# Side Chains at the Interface of a Minibinder and FliW

A single tryptophan marks the site considered here on FliW, a flagellar assembly factor from Nitrosomonadales. It lies on a strand, in a surface that mixes nonpolar side chains with arginines and lysines from the loops. All structures and outcomes below are computed predictions, untested by experiment.

Target sequence: MKLTLPRFGSQEVSFSQDSIIEFPNGLPGFEDCKRFKLLHRDDGHEPRVFWLQSIDEPEVVFSITDPSQLKLAYNVTLSDDEASTLHVGENDDICLAVMLSHPLEESGEVAMDKIAALTRSPIAINITKRRAIQKSLVNPELTIHG

Starting binder, a helical protein of 64 residues: MTEEKRKLFEEIMEEGLDYSQVLLKFLVMSDEFKSKEELEEFYEDLPEEGQKAFYDIMYDIFFP

The two are predicted to dock like this:
């Protein structure tokens, strides 16, 4: 499968169907974006920011980070419905991702002083099954580990 | 920048993380900067290594 990436200089990327992460419910405001490819910069360093590139809408990209790489722990329990949606099985590898968002100013400029992490709505990813949902938390707990 | 935000940054700096991790953790755990002036003050107070990491992180967030 090949996709032109408008947000990455319109480069063409080839990828396998096996690398697609399915979001059966999409994301809030992007419910029709159900297929994503996880991207990162390949510059020899361990990546800290990743990108969820929509396959359904190539202009749509979300910046995310892995809270486990930051020594941040979430206390998250999946409901039965969430676990079913993610196809959770025994010994599946489940991880979390945090979206990094920024509003655009009315002028179209990026509002760098308004970067917000969506810590109350992490993405839960079943890596083994390549399925993901955004889970809203009422009171997220974040812990600093030394 | 507020005293609370300054104390948080100092605590994160003590965790043995690299600058990219420190800056991302700080962004995740802190409130938004209240103005471009606050952001600029924060950036200018970083050592050169920190300024480079900050620039690279912001570039990746905004210009994937």

At the outset, the binder's helix 2 lies against the target's R48, L70 and L72, while helix 4 and the tail reach the target's R41, W51 and I115. Mutations are always in the binder. Each mutant is compared with the baseline, the best design so far, and is discarded unless it improves on it.

## 1. D60→Y

It seems that D60→Y, placed in the baseline, is unfavorable to predicted binding. In helix 4, the aspartate forms a salt bridge with the target's R41. Tyrosine keeps the contacts with the target's V49 and W51, including the backbone hydrogen bond to W51, but merely rests against the arginine. The missing charge is the probable cost.

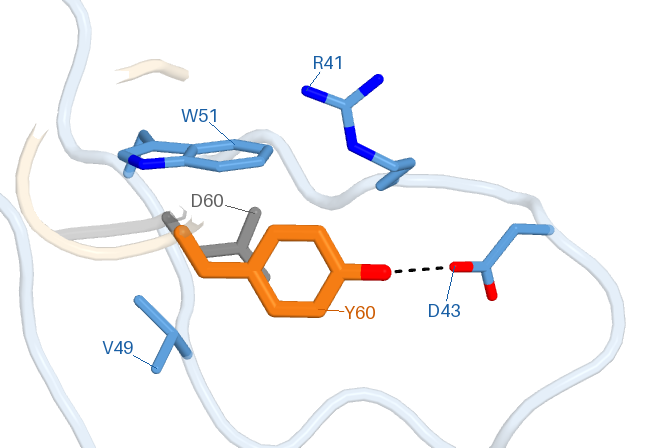
D60→Y beside the target's R41, V49 and W51, with the old side chain in gray, the new one in orange and target residues in blue. Here and below, any dashes link polar atoms that lie close in one sampled model; a bond that most other predictions lack is treated as absent in the text.

## 2. D18→N and L39→A

Here D18→N and L39→A are examined together. Predicted binding is diminished. Neutral asparagine gives up the salt bridge from the binder's first loop to the target's R48. In helix 3, alanine still reaches the target's M112 but no longer D113. Either loss could be responsible.

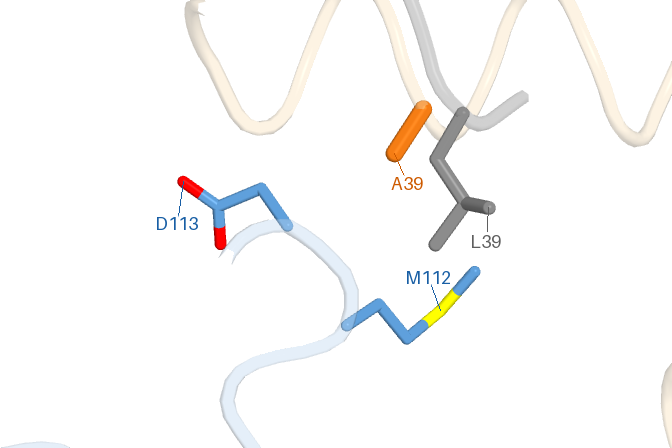
L39→A near the target's M112 and D113.

## 3. L24→A and D60→A

When L24→A and D60→A are modeled, the complex is greatly destabilized. The binder cannot be placed reliably, so its new contacts are unknown. In the baseline, L24 of helix 2 lies against the target's R48, V49 and L70, and D60 pairs with the target's R41. Trimming both to methyl groups presumably weakens two helices' footing at once.

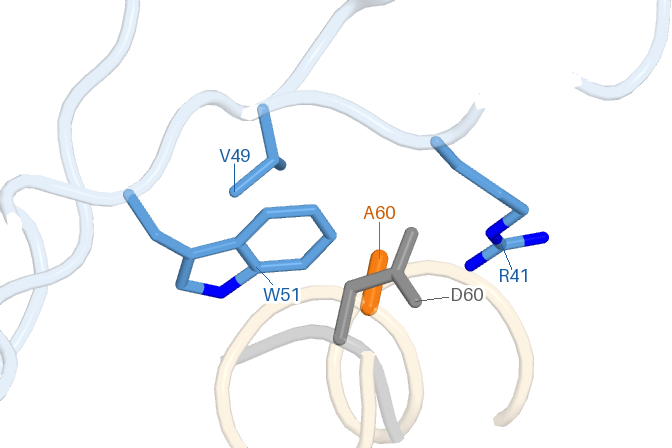
D60→A with the target's R41, V49 and W51.

## 4. E15→K, K25→E and E32→Q

If the binder undergoes E15→K, K25→E and E32→Q, the complex is expected to form far less readily. No trustworthy arrangement emerges. Originally, K25 of helix 2 hydrogen-bonds to the backbone of the target's L70 and K71, and glutamate cannot replace it as a donor. The mutant also puts a positive charge near the target's K71 and removes a negative one beside its K114, so the cause remains open.

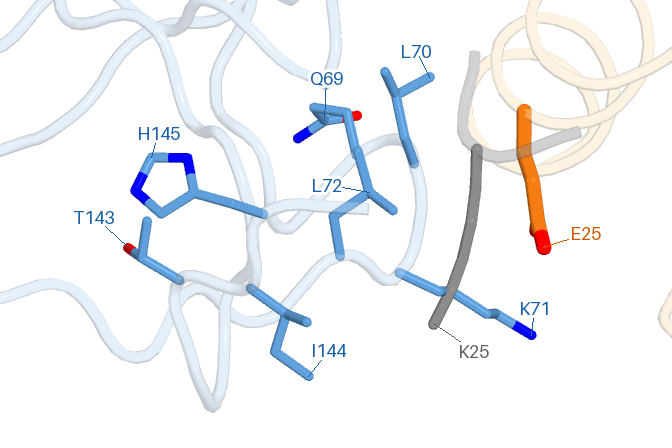
K25→E alongside the target's L70, K71, L72 and I144.

## 5. L17→V and K34→E

Judged against the baseline, the L17→V, K34→E mutant has a much looser predicted hold. The shorter valine, in the first loop, leaves the target's K71 and only grazes R48. Position 34 loses a faint contact with the target's D113. The binder shifts, its Q21 parts from the target's Q69 and L70, and its D56 approaches the target's like-charged D43. The damage seems to spread beyond the mutated sites.

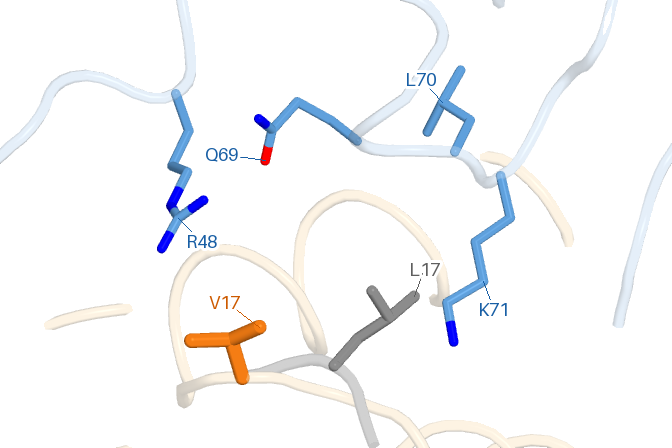
L17→V near the target's R48, L70 and K71.

## 6. V28→I, M29→L and F63→L

The predicted effect of V28→I, M29→L and F63→L is stronger binding. In helix 2, both new residues keep hold of the target's L72: I28 exchanges A117 for V98 and T119, and L29 exchanges I144 for L142. In the tail, where phenylalanine had no lasting contact, leucine takes over the target's F8 and W51 from the binder's P64. Closer nonpolar fit is a plausible explanation, though no single mutation can claim it. This mutant becomes the baseline.

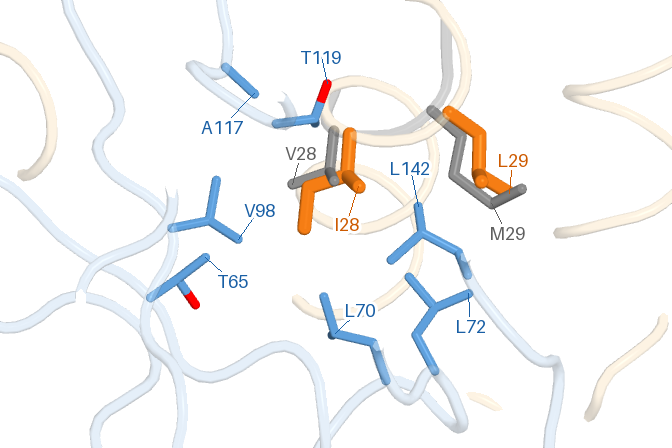
V28→I and M29→L among the target's L72, V98, T119 and L142.

## 7. F33→P

It seems that F33→P is favorable to predicted binding. In the loop after helix 2, the baseline's phenylalanine has no settled partner, whereas proline nestles against the target's P103, K114 and A116. Its neighbors engage too: the binder's I28 hydrogen-bonds through backbone to the target's T119, D31 pairs with R120, and K34 bonds backbone to backbone with I115. Proline restricts backbone rotation and may hold the loop in a complementary shape. The mutation is carried forward.

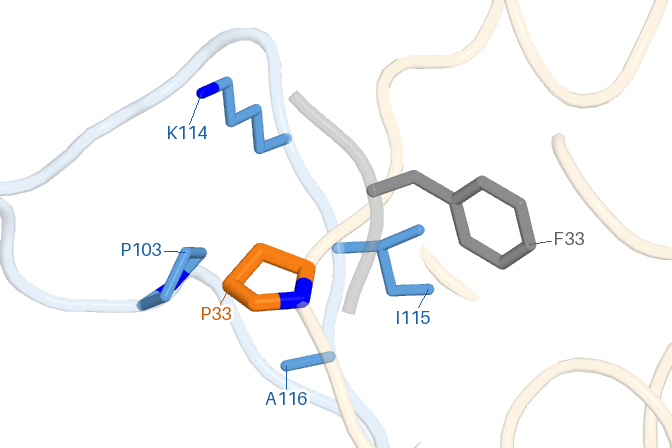
F33→P beside the target's P103, K114, I115 and A116.

## 8. Q21→S

Here Q21→S is examined. Predicted binding is essentially unaffected. Early in helix 2, glutamine touches the target's R48 and L70 and hydrogen-bonds to the backbone of Q69. Serine replaces all this with a hydrogen bond to R48, apparently an even trade. The baseline keeps glutamine.

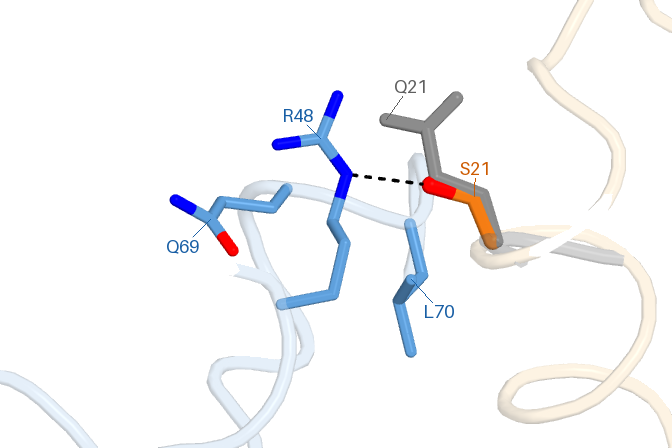
Q21→S with the target's R48, Q69 and L70.

## 9. I28→T, S35→H and P64→D

When I28→T, S35→H and P64→D are modeled, the complex is destabilized. Threonine loses the target's V98 and the backbone hydrogen bond to T119, while the binder's K25 and L29 slip off the target's L72. Histidine settles against the target's K114, and the terminal aspartate abandons proline's contact with R7. A hydroxyl in a nonpolar patch is a reasonable suspect, but it is not tested alone.

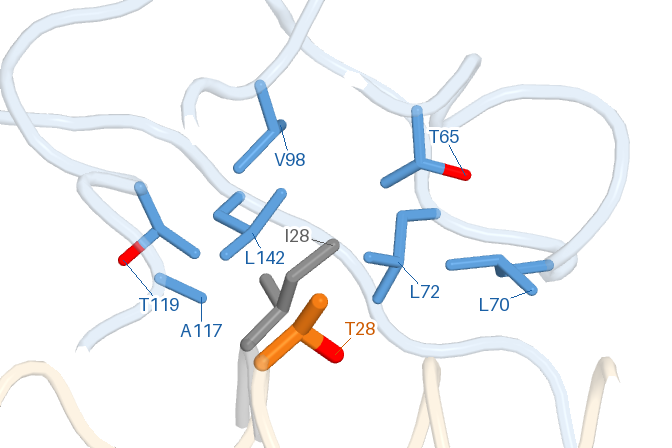
I28→T among the target's L72, V98 and T119.

## 10. D18→R and P33→R

If the binder undergoes D18→R and P33→R, the complex is expected to form much less readily. R18 brings a like charge to the target's R48 and hardly meets it, ending the salt bridge. R33 retains only K114, also positive, of proline's target partners. Both loops plausibly suffer from presenting arginine to a basic surface.

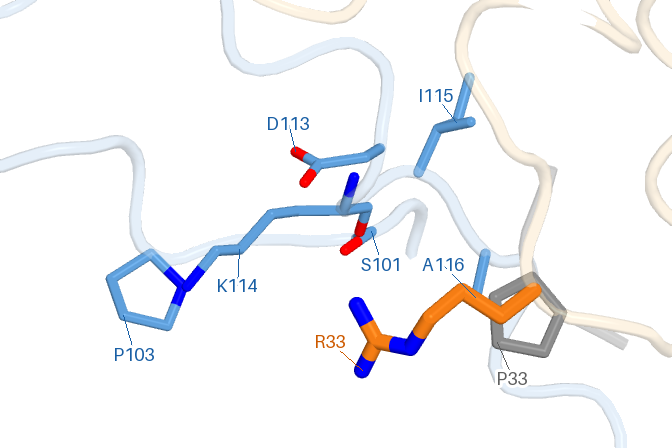
P33→R near the target's P103, K114 and A116.

## 11. S20→A

Judged against the baseline, the S20→A mutant's predicted hold is neither firmer nor looser. Near the start of helix 2, serine skims the target's R48, and alanine sits against it more fully. So small a gain seems to count for little, and serine stays.

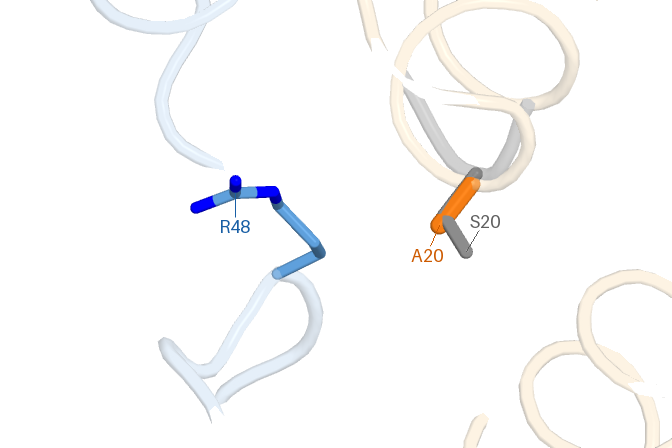
S20→A next to the target's R48.

## 12. I28→W

The predicted effect of I28→W is weaker binding. Tryptophan keeps the target's L72, V98 and T119 and extends to P67 and Y74, but the backbone hydrogen bond to T119 disappears. The large ring may keep helix 2 from seating properly, so touching more surface need not mean a better fit.

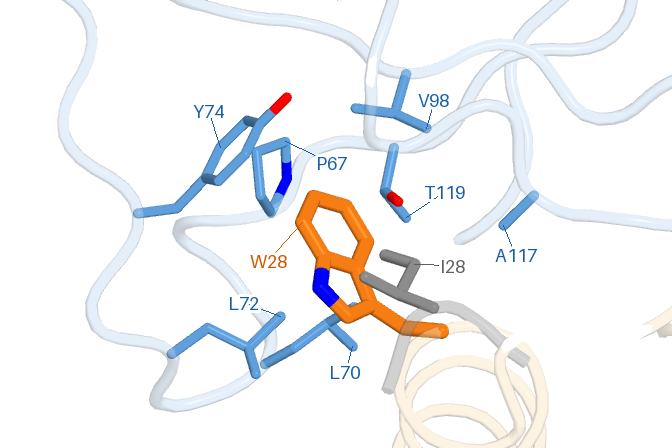
I28→W among the target's P67, L72, Y74, V98 and T119.

## 13. K34→M and D60→E

It seems that K34→M and D60→E are jointly unfavorable to predicted binding. Glutamate preserves aspartate's interactions, including the salt bridge to the target's R41. Yet the binder shifts: position 34 loses its backbone bond with the target's I115, and I28 its bond to T119. Either the longer acid or the altered loop could drive the movement.

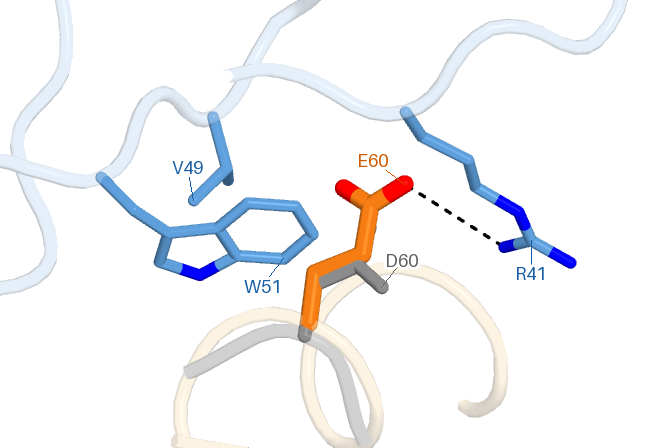
D60→E with the target's R41, V49 and W51.

## 14. K5→N and I57→V

Here K5→N and I57→V are examined. Predicted binding is enhanced. Position 5, in helix 1, has no persistent target contact in either form. In helix 4, isoleucine brushes the target's R48 and V49, and valine only V49. These contacts do not explain the gain, although the binder's L24 now reaches the target's L100, and its L63 the target's R7. Both mutations enter the baseline.

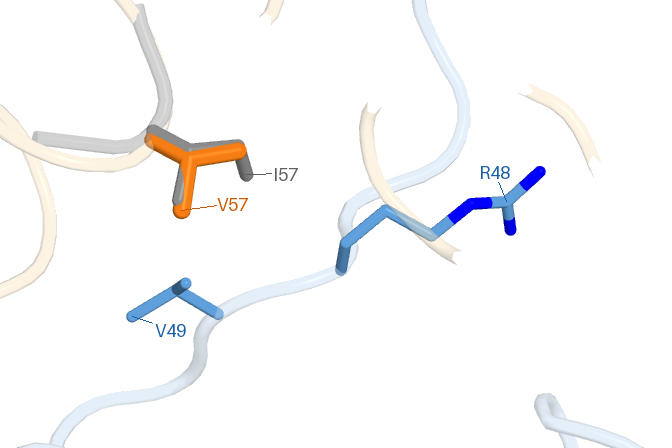
I57→V near the target's R48 and V49.

## 15. E15→P and L27→F

When E15→P and L27→F are modeled, the complex is severely destabilized. Proline, at the end of helix 1, keeps the backbone hydrogen bond to the target's K71. Phenylalanine loses leucine's contact with the target's I115 and only skims L100 and A117, while the binder's L24, K25 and I28 each lose an interaction. The ring may disturb helix 2, though proline could share the blame.

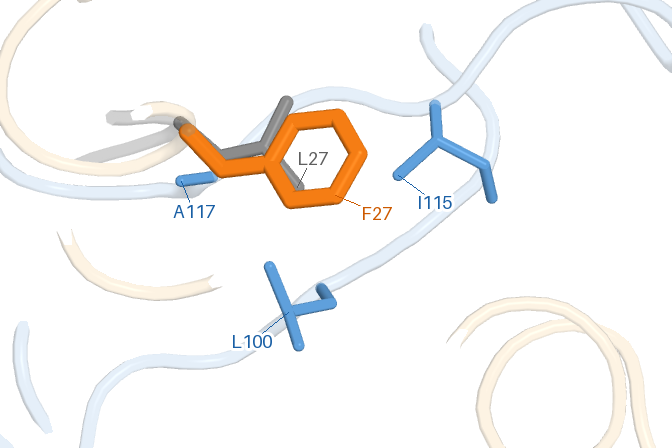
L27→F beside the target's L100, I115 and A117.

## 16. L39→M and D60→Y

If the binder undergoes L39→M and D60→Y, the complex is expected to form less readily. Methionine, like leucine, is only marginally in touch with the target's I115. Tyrosine hydrogen-bonds to the backbone of the target's R41 but forfeits the salt bridge, and the binder's I61 and L63 also lose interactions. As in the first mutant, a neutral ring appears a poor substitute for aspartate.

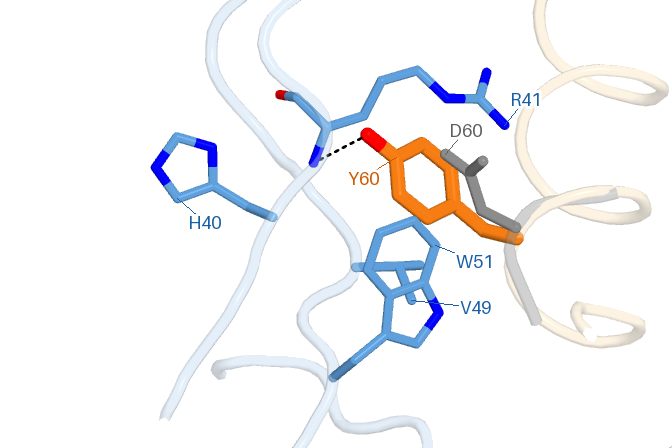
D60→Y with the target's H40, R41, V49 and W51.

## 17. Q21→E, K34→F and I61→V

Judged against the baseline, the Q21→E, K34→F, I61→V mutant has about the same predicted hold. Glutamate trades the hydrogen bond to the target's Q69 for a salt bridge with R48. Phenylalanine keeps the backbone bond to the target's I115, which therefore does not require lysine. Valine, in helix 4, retains isoleucine's partners and adds the target's V49. Small gains and losses may cancel, and the baseline stands.

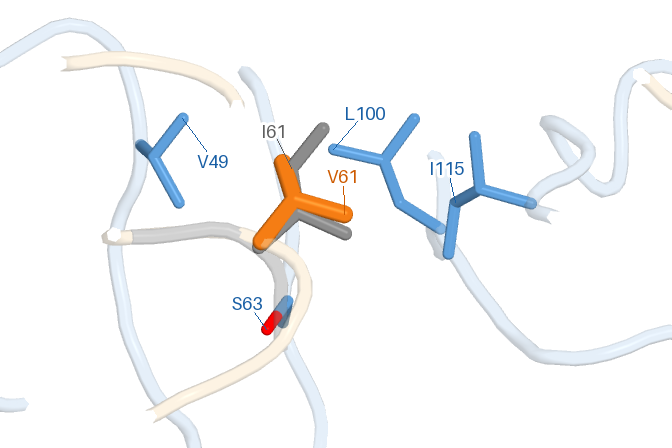
I61→V among the target's V49, S63, L100 and I115.

## 18. I61→L

The expected effect of I61→L is that binding gets neither stronger nor weaker. Leucine keeps the target's L100 and I115 and gains V49, but loses the backbone hydrogen bond to S63. The position seems to accept aliphatic side chains of several shapes. Isoleucine remains.

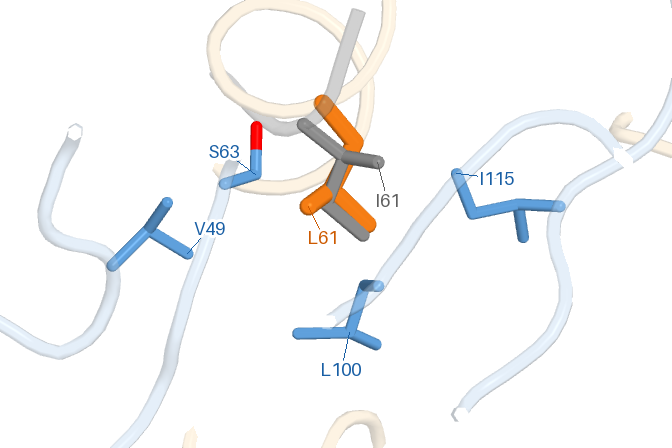
I61→L among the target's V49, S63, L100 and I115.

## 19. L17→Q and D31→Q

It seems that L17→Q and D31→Q together are unfavorable to predicted binding. Q17 hydrogen-bonds to the backbone of the target's Q69 but leaves K71, which also loses its hydrogen bonds with the binder's E15 and K25. Neutral Q31 drops the salt bridge to the target's R120. Losses at both ends of helix 2 probably outweigh the new bond.

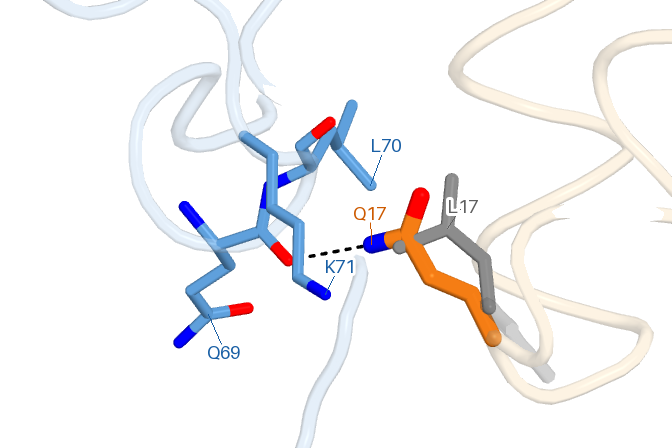
L17→Q near the target's Q69, L70 and K71.

## What FliW asks of a binder

The best design is mutant 14, which carries K5→N, V28→I, M29→L, F33→P, I57→V and F63→L. It is predicted to bind far better than the starting design, with a confidently modeled interface.

Final sequence: MTEENRKLFEEIMEEGLDYSQVLLKFLILSDEPKSKEELEEFYEDLPEEGQKAFYDVMYDIFLP

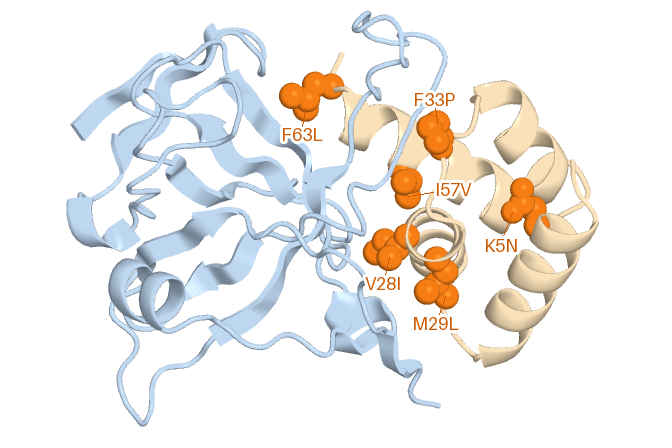
The final complex, with the target in pale blue, the binder in pale orange and side chains that differ from the start as orange spheres.

The predictions favor medium-sized aliphatic side chains along the binder's helix 2. L24, L27, I28 and L29 together cover the target's L70, L72, V98, L100 and I115, while K25 bonds to the backbone of L70 and K71. Beyond the helix, proline at binder position 33 is the one mutation shown to help alone. At the C-terminus, the binder's I61 meets the target's L100 and I115, and its L63 meets F8 and W51.

Around these contacts, the favored designs pair acids with the target's arginines: D18 with R48, D31 with R120 and D60 with R41. The case is clearest at position 60, and even there a glutamate-bearing mutant falls short. Binder positions 20, 21 and 61 tolerate the modest changes tried.

The predictions argue against tyrosine at binder position 60 and tryptophan at 28. With less certainty, because the mutations come in groups, they also disfavor replacing L17, shrinking L24, placing a ring at 27 or a polar group at 28, reversing the charge at 15 or 25, and presenting arginine at 18 or 33 to this already basic surface.